# Reshaping a nanobody against RecO

The target is RecO, a DNA repair protein from Bacillota, or possibly one domain of it. The site combines a helical face with neighboring strands and loops.

Target sequence: MAELEFKRPYIEVTAMVIGVQPIGEYDRRVVLLTRERGKISAFARGARRPNSQLVAATDLFVFGTFRLYAGRDSYTLVEASVQNYFPWFRTHIEASLEGQYFCEVLEYCTRENNDEAQLLLLLYQTLRALESEKFPSRLVRSVFELKTVVIEGEMREPNPQKYLPAVMAALHHIERSKIAKLYSFSLDEPAQKELAELAGRCMEFAFERHTFRSLEILEVMEV

Starting nanobody: QVQLQESGGGLVQPGGSLRLSCSASGSISIFFILGWYRQALGKQRELVANILSDGRTNYIDSVKGRFTISRDNAKNMVYLQMNSLKPEDTAVYFCNALFVLLTGTNEYPEYWGQGTQVTVSS

A model of the two together, with the target as the first chain:
Amino acid sequence: MAELEFKRPYIEVTAMVIGVQPIGEYDRRVVLLTRERGKISAFARGARRPNSQLVAATDLFVFGTFRLYAGRDSYTLVEASVQNYFPWFRTHIEASLEGQYFCEVLEYCTRENNDEAQLLLLLYQTLRALESEKFPSRLVRSVFELKTVVIEGEMREPNPQKYLPAVMAALHHIERSKIAKLYSFSLDEPAQKELAELAGRCMEFAFERHTFRSLEILEVMEV
Amino acid sequence: QVQLQESGGGLVQPGGSLRLSCSASGSISIFFILGWYRQALGKQRELVANILSDGRTNYIDSVKGRFTISRDNAKNMVYLQMNSLKPEDTAVYFCNALFVLLTGTNEYPEYWGQGTQVTVSS
């Protein structure tokens, strides 16, 4: 059949699932943050059918290699070679909520056909930092927020006299370090609170006070 | 699908006590956050207290030490014990329940009761 001779080649991306939406009875739309193609959306046929191999591969946080059929107007997920399912988050609700917030932020600020490889690496290392349990989750959140603002080019240097020296040192570490070494320090509780306040202001400025639903829920937990 | 119904509101004098109850039509053990909100006339709805699935509780400063949230999973009930009531506690009190999906969607289903009036006046 001549149809096979004219099929477009499949493409392959290294990506994390940062968004999932059910479609109809059996399908999903996924948002992939990719190394090669920025943020893309793909249709996953049968991803909600029992025993489909795409069920586990299209869950939030799944990282690996995704093979896509590149149609004219959309991508269709064909198969996945999963490197990390991040299964720890399935039994740690608070960490999952933090991860969902990070995905919500990155879905908001990333674009198709943009170089988003730094934000993909940031998300991966941030989930690993939560999973490690070596850092308070509030510190991980603040570091993620500030590094995102830095990578997006929206960071504005604060007045250093308004913050503890440890907070300013943490900010400068966040600005300068490679993502692989980002989660490598601790702060006492007063400094963590100051860093969190700084991160919140930077996020509001960078994203025009956009409301992130997952953050609202996290804040209700902390009254 | 889950329905919440508040009861136990009423008129009470300053310094008095009331116990609000919230009855759920299904299991409350599945909710990540169960809580009470209130809305005074002309004001925005505000959180009063919540209880997390692991038993941790949070209270706004104006009610700490006076109010106690609790739950009974076997009876599908959430309670708010309100002691040392003040006129500024006058509001409609709403029960709230929030579910967090762990896999695959950024959906946070949230359910509200219809509210029960609490009035604190001499």
């Amino acid at each position: 059949m001549a149809e096979l001779e004219f099929k477009r080649p499949y493409i392959e991306v290294t990506a994390m699932v940062i968004g999932v939406q059910p479609i109809g009875e059996y399908d999903r739309r996924v948002v992939l943050l990719t190394r090669e193609r920025g943020k893309i959306s793909a249709f996953a046929r049968g991803a909600r059918r029992p025993n489909s191999q795409l069920v586990a591969a299209t869950d939030l946080f799944v990282f690996g290699t995704f093979r896509l059929y590149a149609g004219r107007d959309s991508y269709t997920l064909v198969e996945a070679s999963v490197q990390n399912y991040f299964p720890w988050f399935r039994t740690h609700i608070e960490a999952s909520l933090e991860g969902q917030y990070f995905c919500e932020v990155l879905e908001y600020c990333t674009r198709e056909n943009n170089d988003e490889a730094q934000l993909l690496l940031l998300l991966y290392q941030t989930l690993r930092a939560l999973e490690s349990e070596k850092f308070p989750s509030r510190l991980v959140r603040s570091v993620f927020e500030l590094k995102t603002v830095v990578i997006e080019g929206e960071m504005r240097e604060p007045n250093p006299q308004k913050y503890l020296p440890a907070v300013m040192a943490a900010l400068h570490h966040i600005e300068r370090s490679k993502i692989a070494k980002l989660y490598s320090f601790s702060l006492d509780e007063p400094a963590q609170k100051e860093l969190a306040e700084l991160a919140g202001r930077c996020m509001e400025f960078a994203f025009e006070r956009h409301t992130f639903r997952s953050l609202e829920i996290l804040e209700v937990m902390e009254v | 699908q889950v329905q919440l119904q508040e009861s136990g509101g009423g008129l009470v004098q300053p310094g008095g006590s009331l116990r609000l109850s919230c009855s759920a039509s299904g299991s409350i053990s599945i909710f990540f956050i169960l809580g009470w909100y209130r809305q005074a006339l002309g004001k925005q709805r505000e959180l009063v207290a919540n209880i997390l699935s692991d038993g941790r509780t949070n209270y706004i400063d104006s009610v700490k030490g006076r109010f106690t949230i609790s739950r009974d999973n076997a009876k599908n009930m959430v309670y708010l014990q309100m002691n040392s009531l003040k006129p500024e506690d006058t509001a409609v009190y709403f029960c709230n329940a929030l579910f967090v999906l762990l896999t695959g969607t950024n959906e946070y289903p949230e359910y509200w009761g219809q509210g029960t009036q609490v009035t604190v006046s001499s």

Numbering is sequential along each chain, without an antibody scheme. All structures and outcomes here are computed predictions, plausible but unmeasured.

Initially, binder F32 rests on target I93 and M221, binder R56 pairs with target E94, and binder Y108 lies among target L97, R213, S214 and I217. Each variant modifies the best design so far, called the reference.

## L to V at position 34, T to G at 105, E to F at 107

This variant is predicted to outperform the start and becomes the reference. Position 34 in CDR1 and positions 105 and 107 in CDR3 make little or no contact, before or after. The benefit may be indirect: the binder's G104 backbone now hydrogen-bonds to target D59, and its N106 meets target L60.

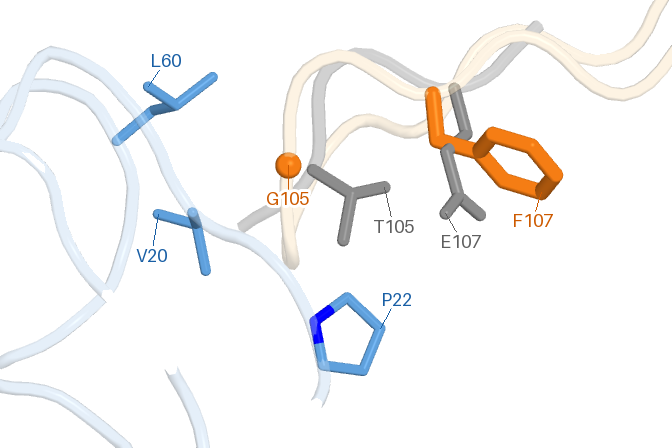
T to G at 105 and E to F at 107 (old gray, new orange), with target V20, P22 and L60 (blue). Dashes in these pictures mark polar contacts in a single prediction; the discussion ignores those that don't recur across predictions.

## L to P at position 52, T to K at 103, G to A at 105

Predicted binding deteriorates sharply, with no reliable placement of the binder. Previously, CDR2's L52 touched target M221, and CDR3's T103 touched target D59 and R90. Proline might distort CDR2, or lysine might repel that arginine.

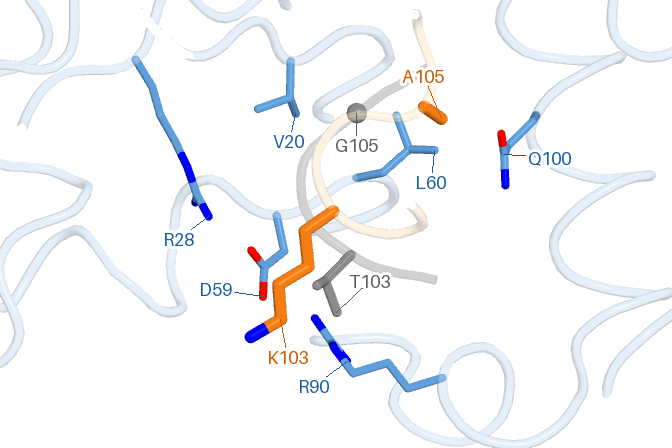
T to K at 103 and G to A at 105, with target V20, D59 and R90.

## F to K at position 99, L to P at 101

These CDR3 changes seem to enhance modelled affinity, and both carry forward. Neither residue at 99 holds a contact, while proline keeps the backbone hydrogen bond to target Q100. The contacts don't explain the gain, though proline may stiffen the loop.

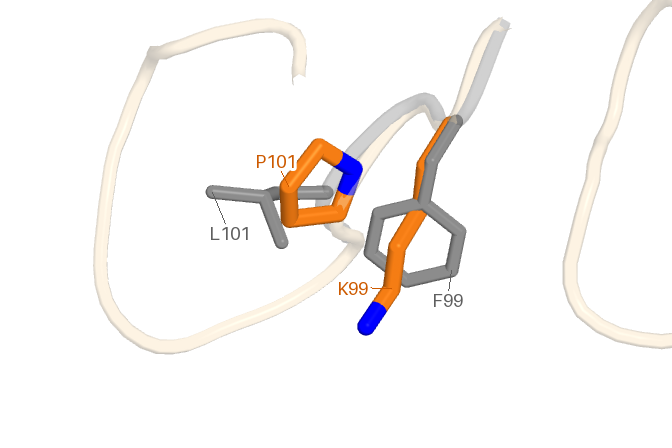
L to P at 101 and F to K at 99, with no target residue close enough to draw.

## R to G at position 56, P to I at 101, F to Y at 107

Built into the reference, these changes loosen predicted binding. Glycine gives up CDR2's salt bridge to target E94, and binder positions 101 and 108 lose their hydrogen bonds to target Q100. Either ring at 107 touches target P22, so the polar losses look likelier causes.

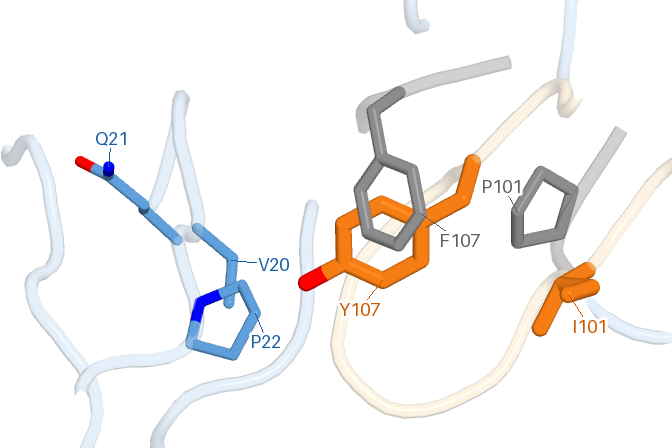
F to Y at 107 and P to I at 101, with target V20, Q21 and P22.

## L to K at position 98, L to I at 102, G to L at 104

This CDR3 variant is predicted to fall far below the reference. Position 98 still meets target I217, but now brings a charge to a hydrophobic neighbor. Isoleucine loses target I93, and leucine at 104 loses the backbone bond to target D59. Any of these could contribute.

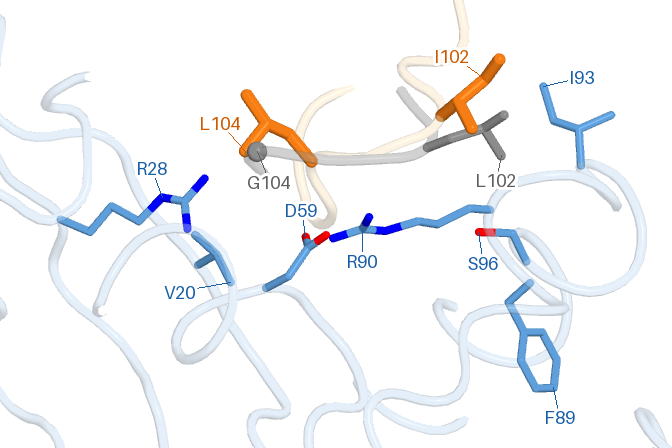
L to I at 102 and G to L at 104, with target D59, R90 and I93.

## F to L at position 107, Y to R at 108

Computed binding drops steeply. Arginine keeps tyrosine's hydrogen bonds to target Q100 and S214 and adds a salt bridge to target E104, but sacrifices the ring's packing and approaches the positive target R213. Leucine only grazes target P22. Polar contacts apparently cannot make up the difference.

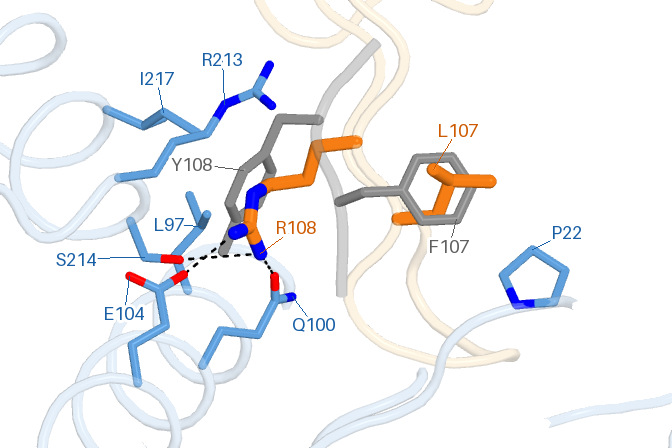
Y to R at 108 and F to L at 107, with target P22, E104 and R213.

## F to A at position 32, E to P at 110

This pair seems to diminish predicted affinity greatly, leaving no trustworthy complex. Alanine removes the CDR1 ring that covered target I93 and M221, and proline removes the CDR3 acid that paired with target R213. Either loss could be responsible.

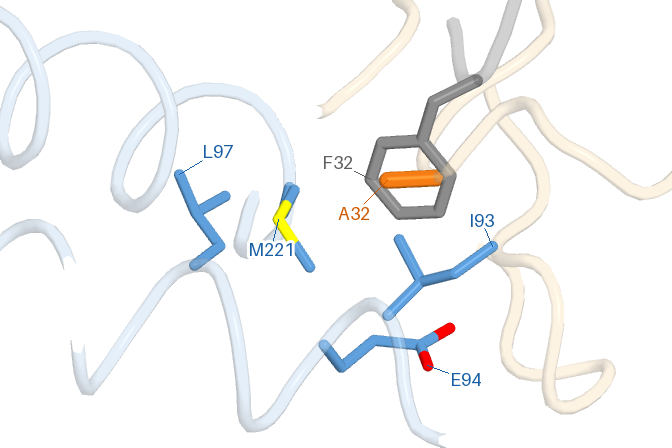
F to A at 32, with target I93 and M221.

## I to K at position 33, Y to L at 108

In the reference, these changes weaken modelled binding severely, and the binder's placement becomes uncertain. Lysine adds charge where CDR1 skimmed the hydrophobic target I217, V220 and M221. Leucine lacks both tyrosine's ring and its hydrogen-bonding hydroxyl.

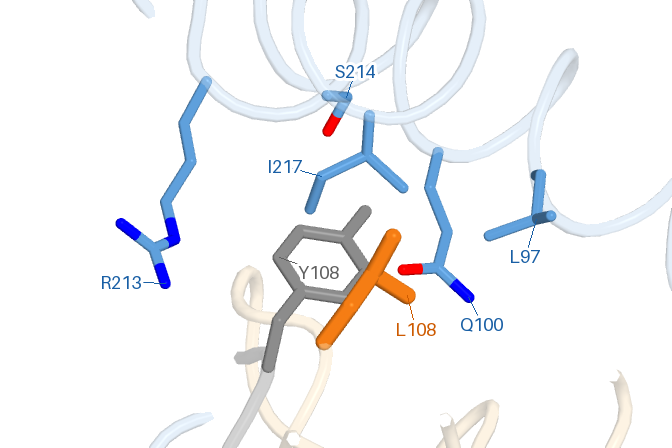
Y to L at 108, with target L97, Q100 and S214.

## L to I at position 102, G to D at 104

This variant is expected to underperform the reference. Aspartate gains a salt bridge to target R28, but the backbone bond to target D59 disappears, and binder N106 releases target V20 and L60. Isoleucine again misses target I93. The new charge pair seems too little compensation.

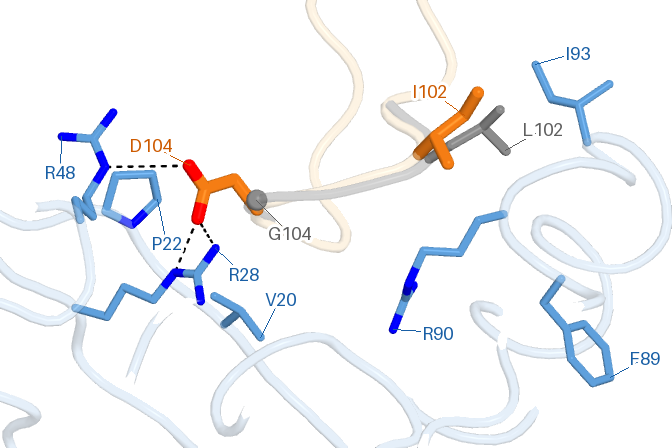
G to D at 104 and L to I at 102, with target R28, R90 and I93.

## N to V at position 50, E to D at 110

Predicted binding worsens greatly. At CDR2 position 50, valine touches target V220 but cannot reproduce asparagine's hydrogen bond to its backbone. Aspartate retains the salt bridge to target R213, although its shorter reach might shift CDR3, which loses contacts with target V20 and P22.

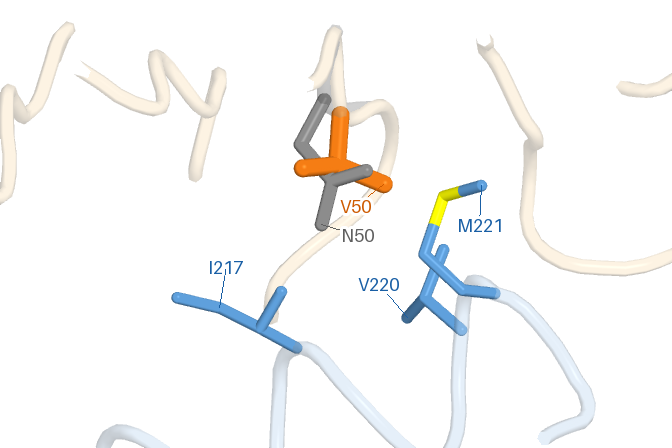
N to V at 50, with target V220 and M221 and the old binder overlaid on the new pose.

## F to Y at position 32, G to T at 105

These changes appear to raise computed affinity, and both enter the reference. Tyrosine keeps phenylalanine's packing against target I93 and M221, reaches target L97 and hydrogen-bonds to target E94, suiting a hydrophobic patch with an acidic rim. Threonine takes over target P22 from binder F107, while binder N106 pairs backbones with target V20. Either change may contribute.

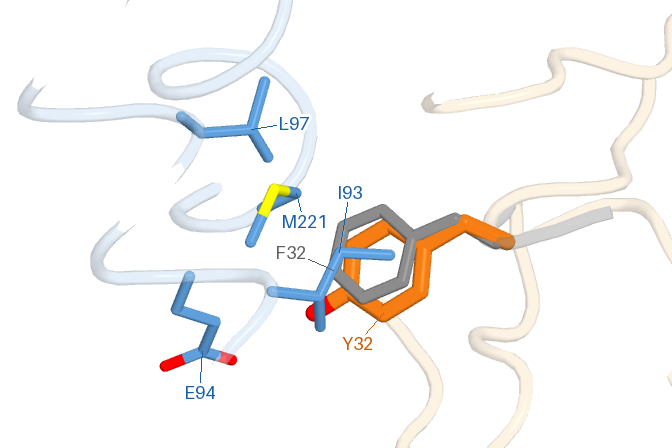
F to Y at 32, with target I93, E94, L97 and M221.

## L to Y at position 102, N to Q at 106

Added to the new reference, this pair loosens predicted binding. Tyrosine trades target I93 for contacts including target F61, F89 and the L60 backbone. The longer glutamine leaves target G19, V20 and L60 for target E104. Losing the strand pairing may outweigh the added packing.

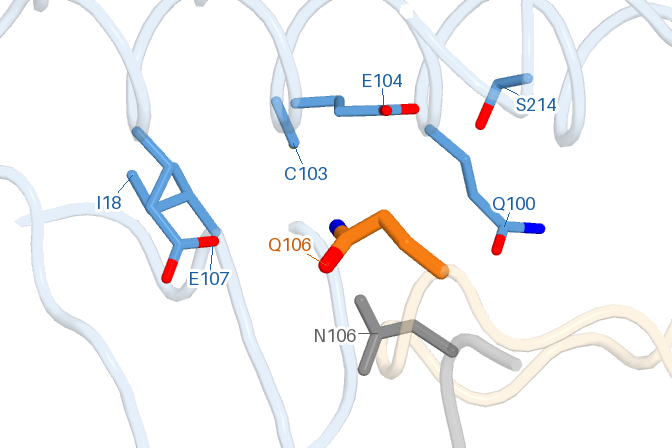
N to Q at 106, with target I18, Q100 and E104 and the old binder overlaid on the new pose.

## Y to F at position 32, T to N at 103

This variant is predicted to trail the reference badly. Phenylalanine loses target E94 and L97, asparagine only brushes target D59, and binder G104 loses its bond there. This supports a role for the hydroxyl without isolating it.

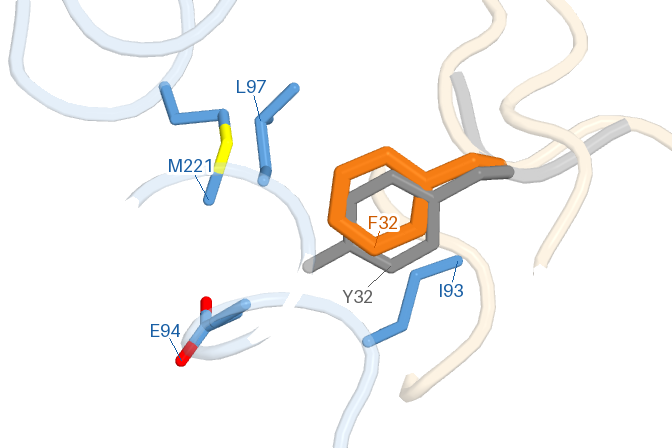
Y to F at 32, with target E94 and L97.

## G to R at position 104, N to D at 106, F to E at 107

Modelled binding declines steeply. Arginine exchanges the bond to target D59 for contact with target P22, aspartate loses the pairing with target V20, and glutamate leaves target Q21. The loop's fit along the strand appears to unravel.

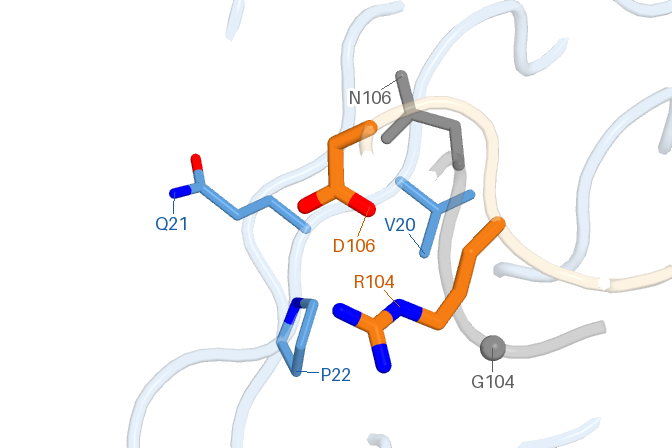
G to R at 104 and N to D at 106, with target V20, Q21 and P22 and the old binder overlaid on the new pose.

## T to V at position 105, Y to H at 108, E to Q at 110

These changes seem to cut predicted affinity heavily. Histidine covers less surface than tyrosine and loses the bond to target S214, while neutral glutamine cannot form the salt bridge to target R213. Valine shifts from target P22 to V20, and binder N106 loses its backbone pairing.

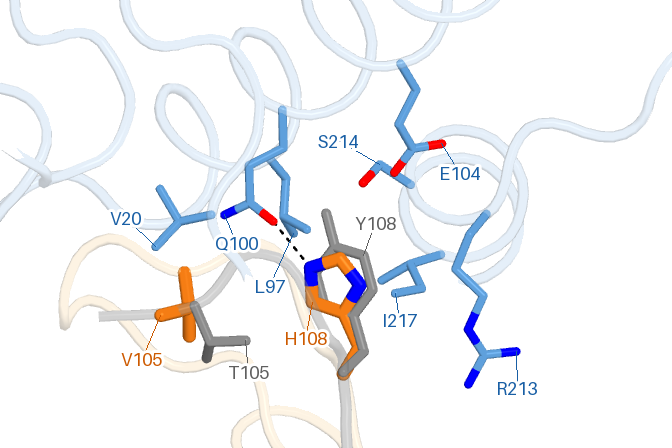
Y to H at 108 and T to V at 105, with target V20, R213 and S214.

## L to I at position 98, Y to H at 108

Introduced into the reference, this pair greatly weakens computed binding. Histidine retains target Q100 and I217 but loses target L97, R213 and S214. Isoleucine only skims target I217, suggesting that shape matters at 98 as well as hydrophobicity.

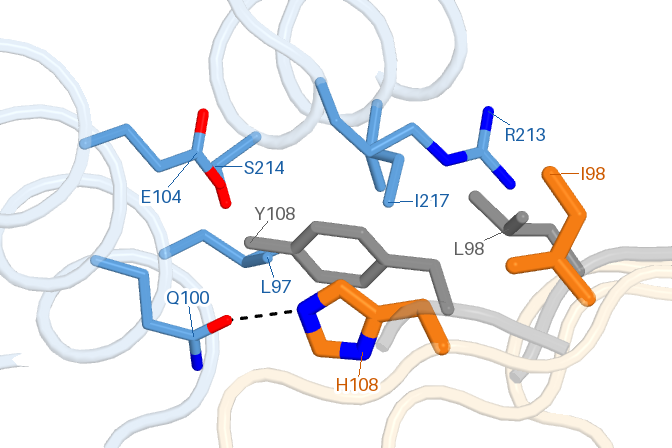
Y to H at 108 and L to I at 98, with target L97, S214 and I217.

## R to K at position 56, N to A at 106

This variant is predicted to underperform the reference. Lysine keeps the charge but loses the salt bridge to target E94, perhaps through shorter reach. Alanine abandons asparagine's contacts with target G19, V20 and L60.

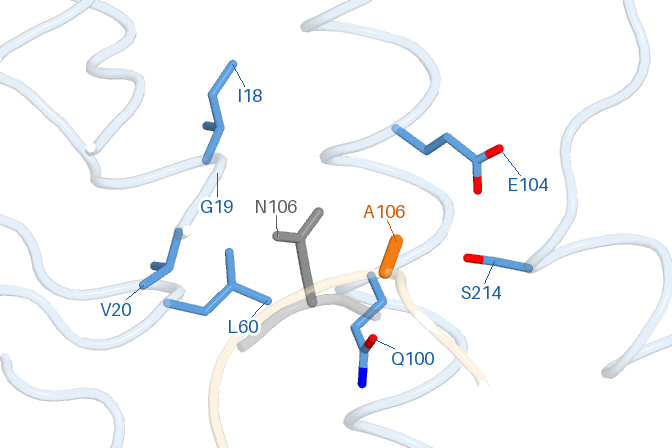
N to A at 106, with target G19, V20 and L60.

## What RecO wants from a binder

The best design, predicted to bind far better than the start, is the variant that introduced Y32 alongside T105. It carries Y32, V34, K99, P101 and F107, with position 105 back at its original threonine.

Final sequence: QVQLQESGGGLVQPGGSLRLSCSASGSISIFYIVGWYRQALGKQRELVANILSDGRTNYIDSVKGRFTISRDNAKNMVYLQMNSLKPEDTAVYFCNALKVPLTGTNFYPEYWGQGTQVTVSS

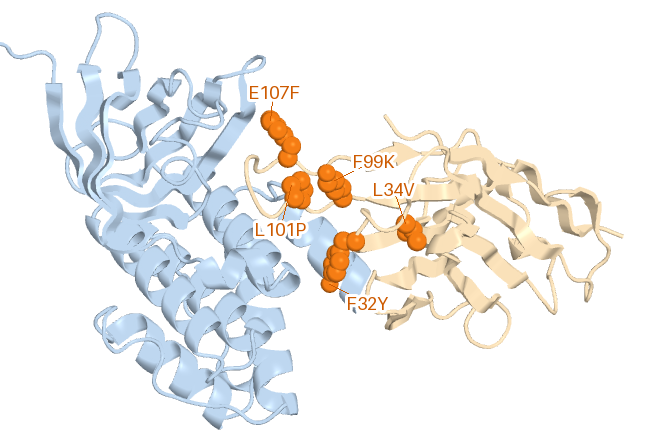
The final complex, with target pale blue, binder pale orange and side chains differing from the start as orange spheres.

On the helical face, the predictions favor tyrosines at binder positions 32 and 108, each combining packing with hydrogen bonds, supported by hydrophobic L98, V100 and L102. Around them, they favor arginine at 56 for target E94, glutamate at 110 for target R213, and asparagine at 50 for the target V220 backbone. Toward the strands, they favor glycine at 104 and asparagine at 106, bonding to target D59 and V20 respectively.

Because changes always come in groups, these individual preferences are inferred. The predictions argue against replacing binder Y108, adding charge beside target I217, or enlarging binder G104. Even conservative swaps deserve caution where they alter a side chain's reach or branching.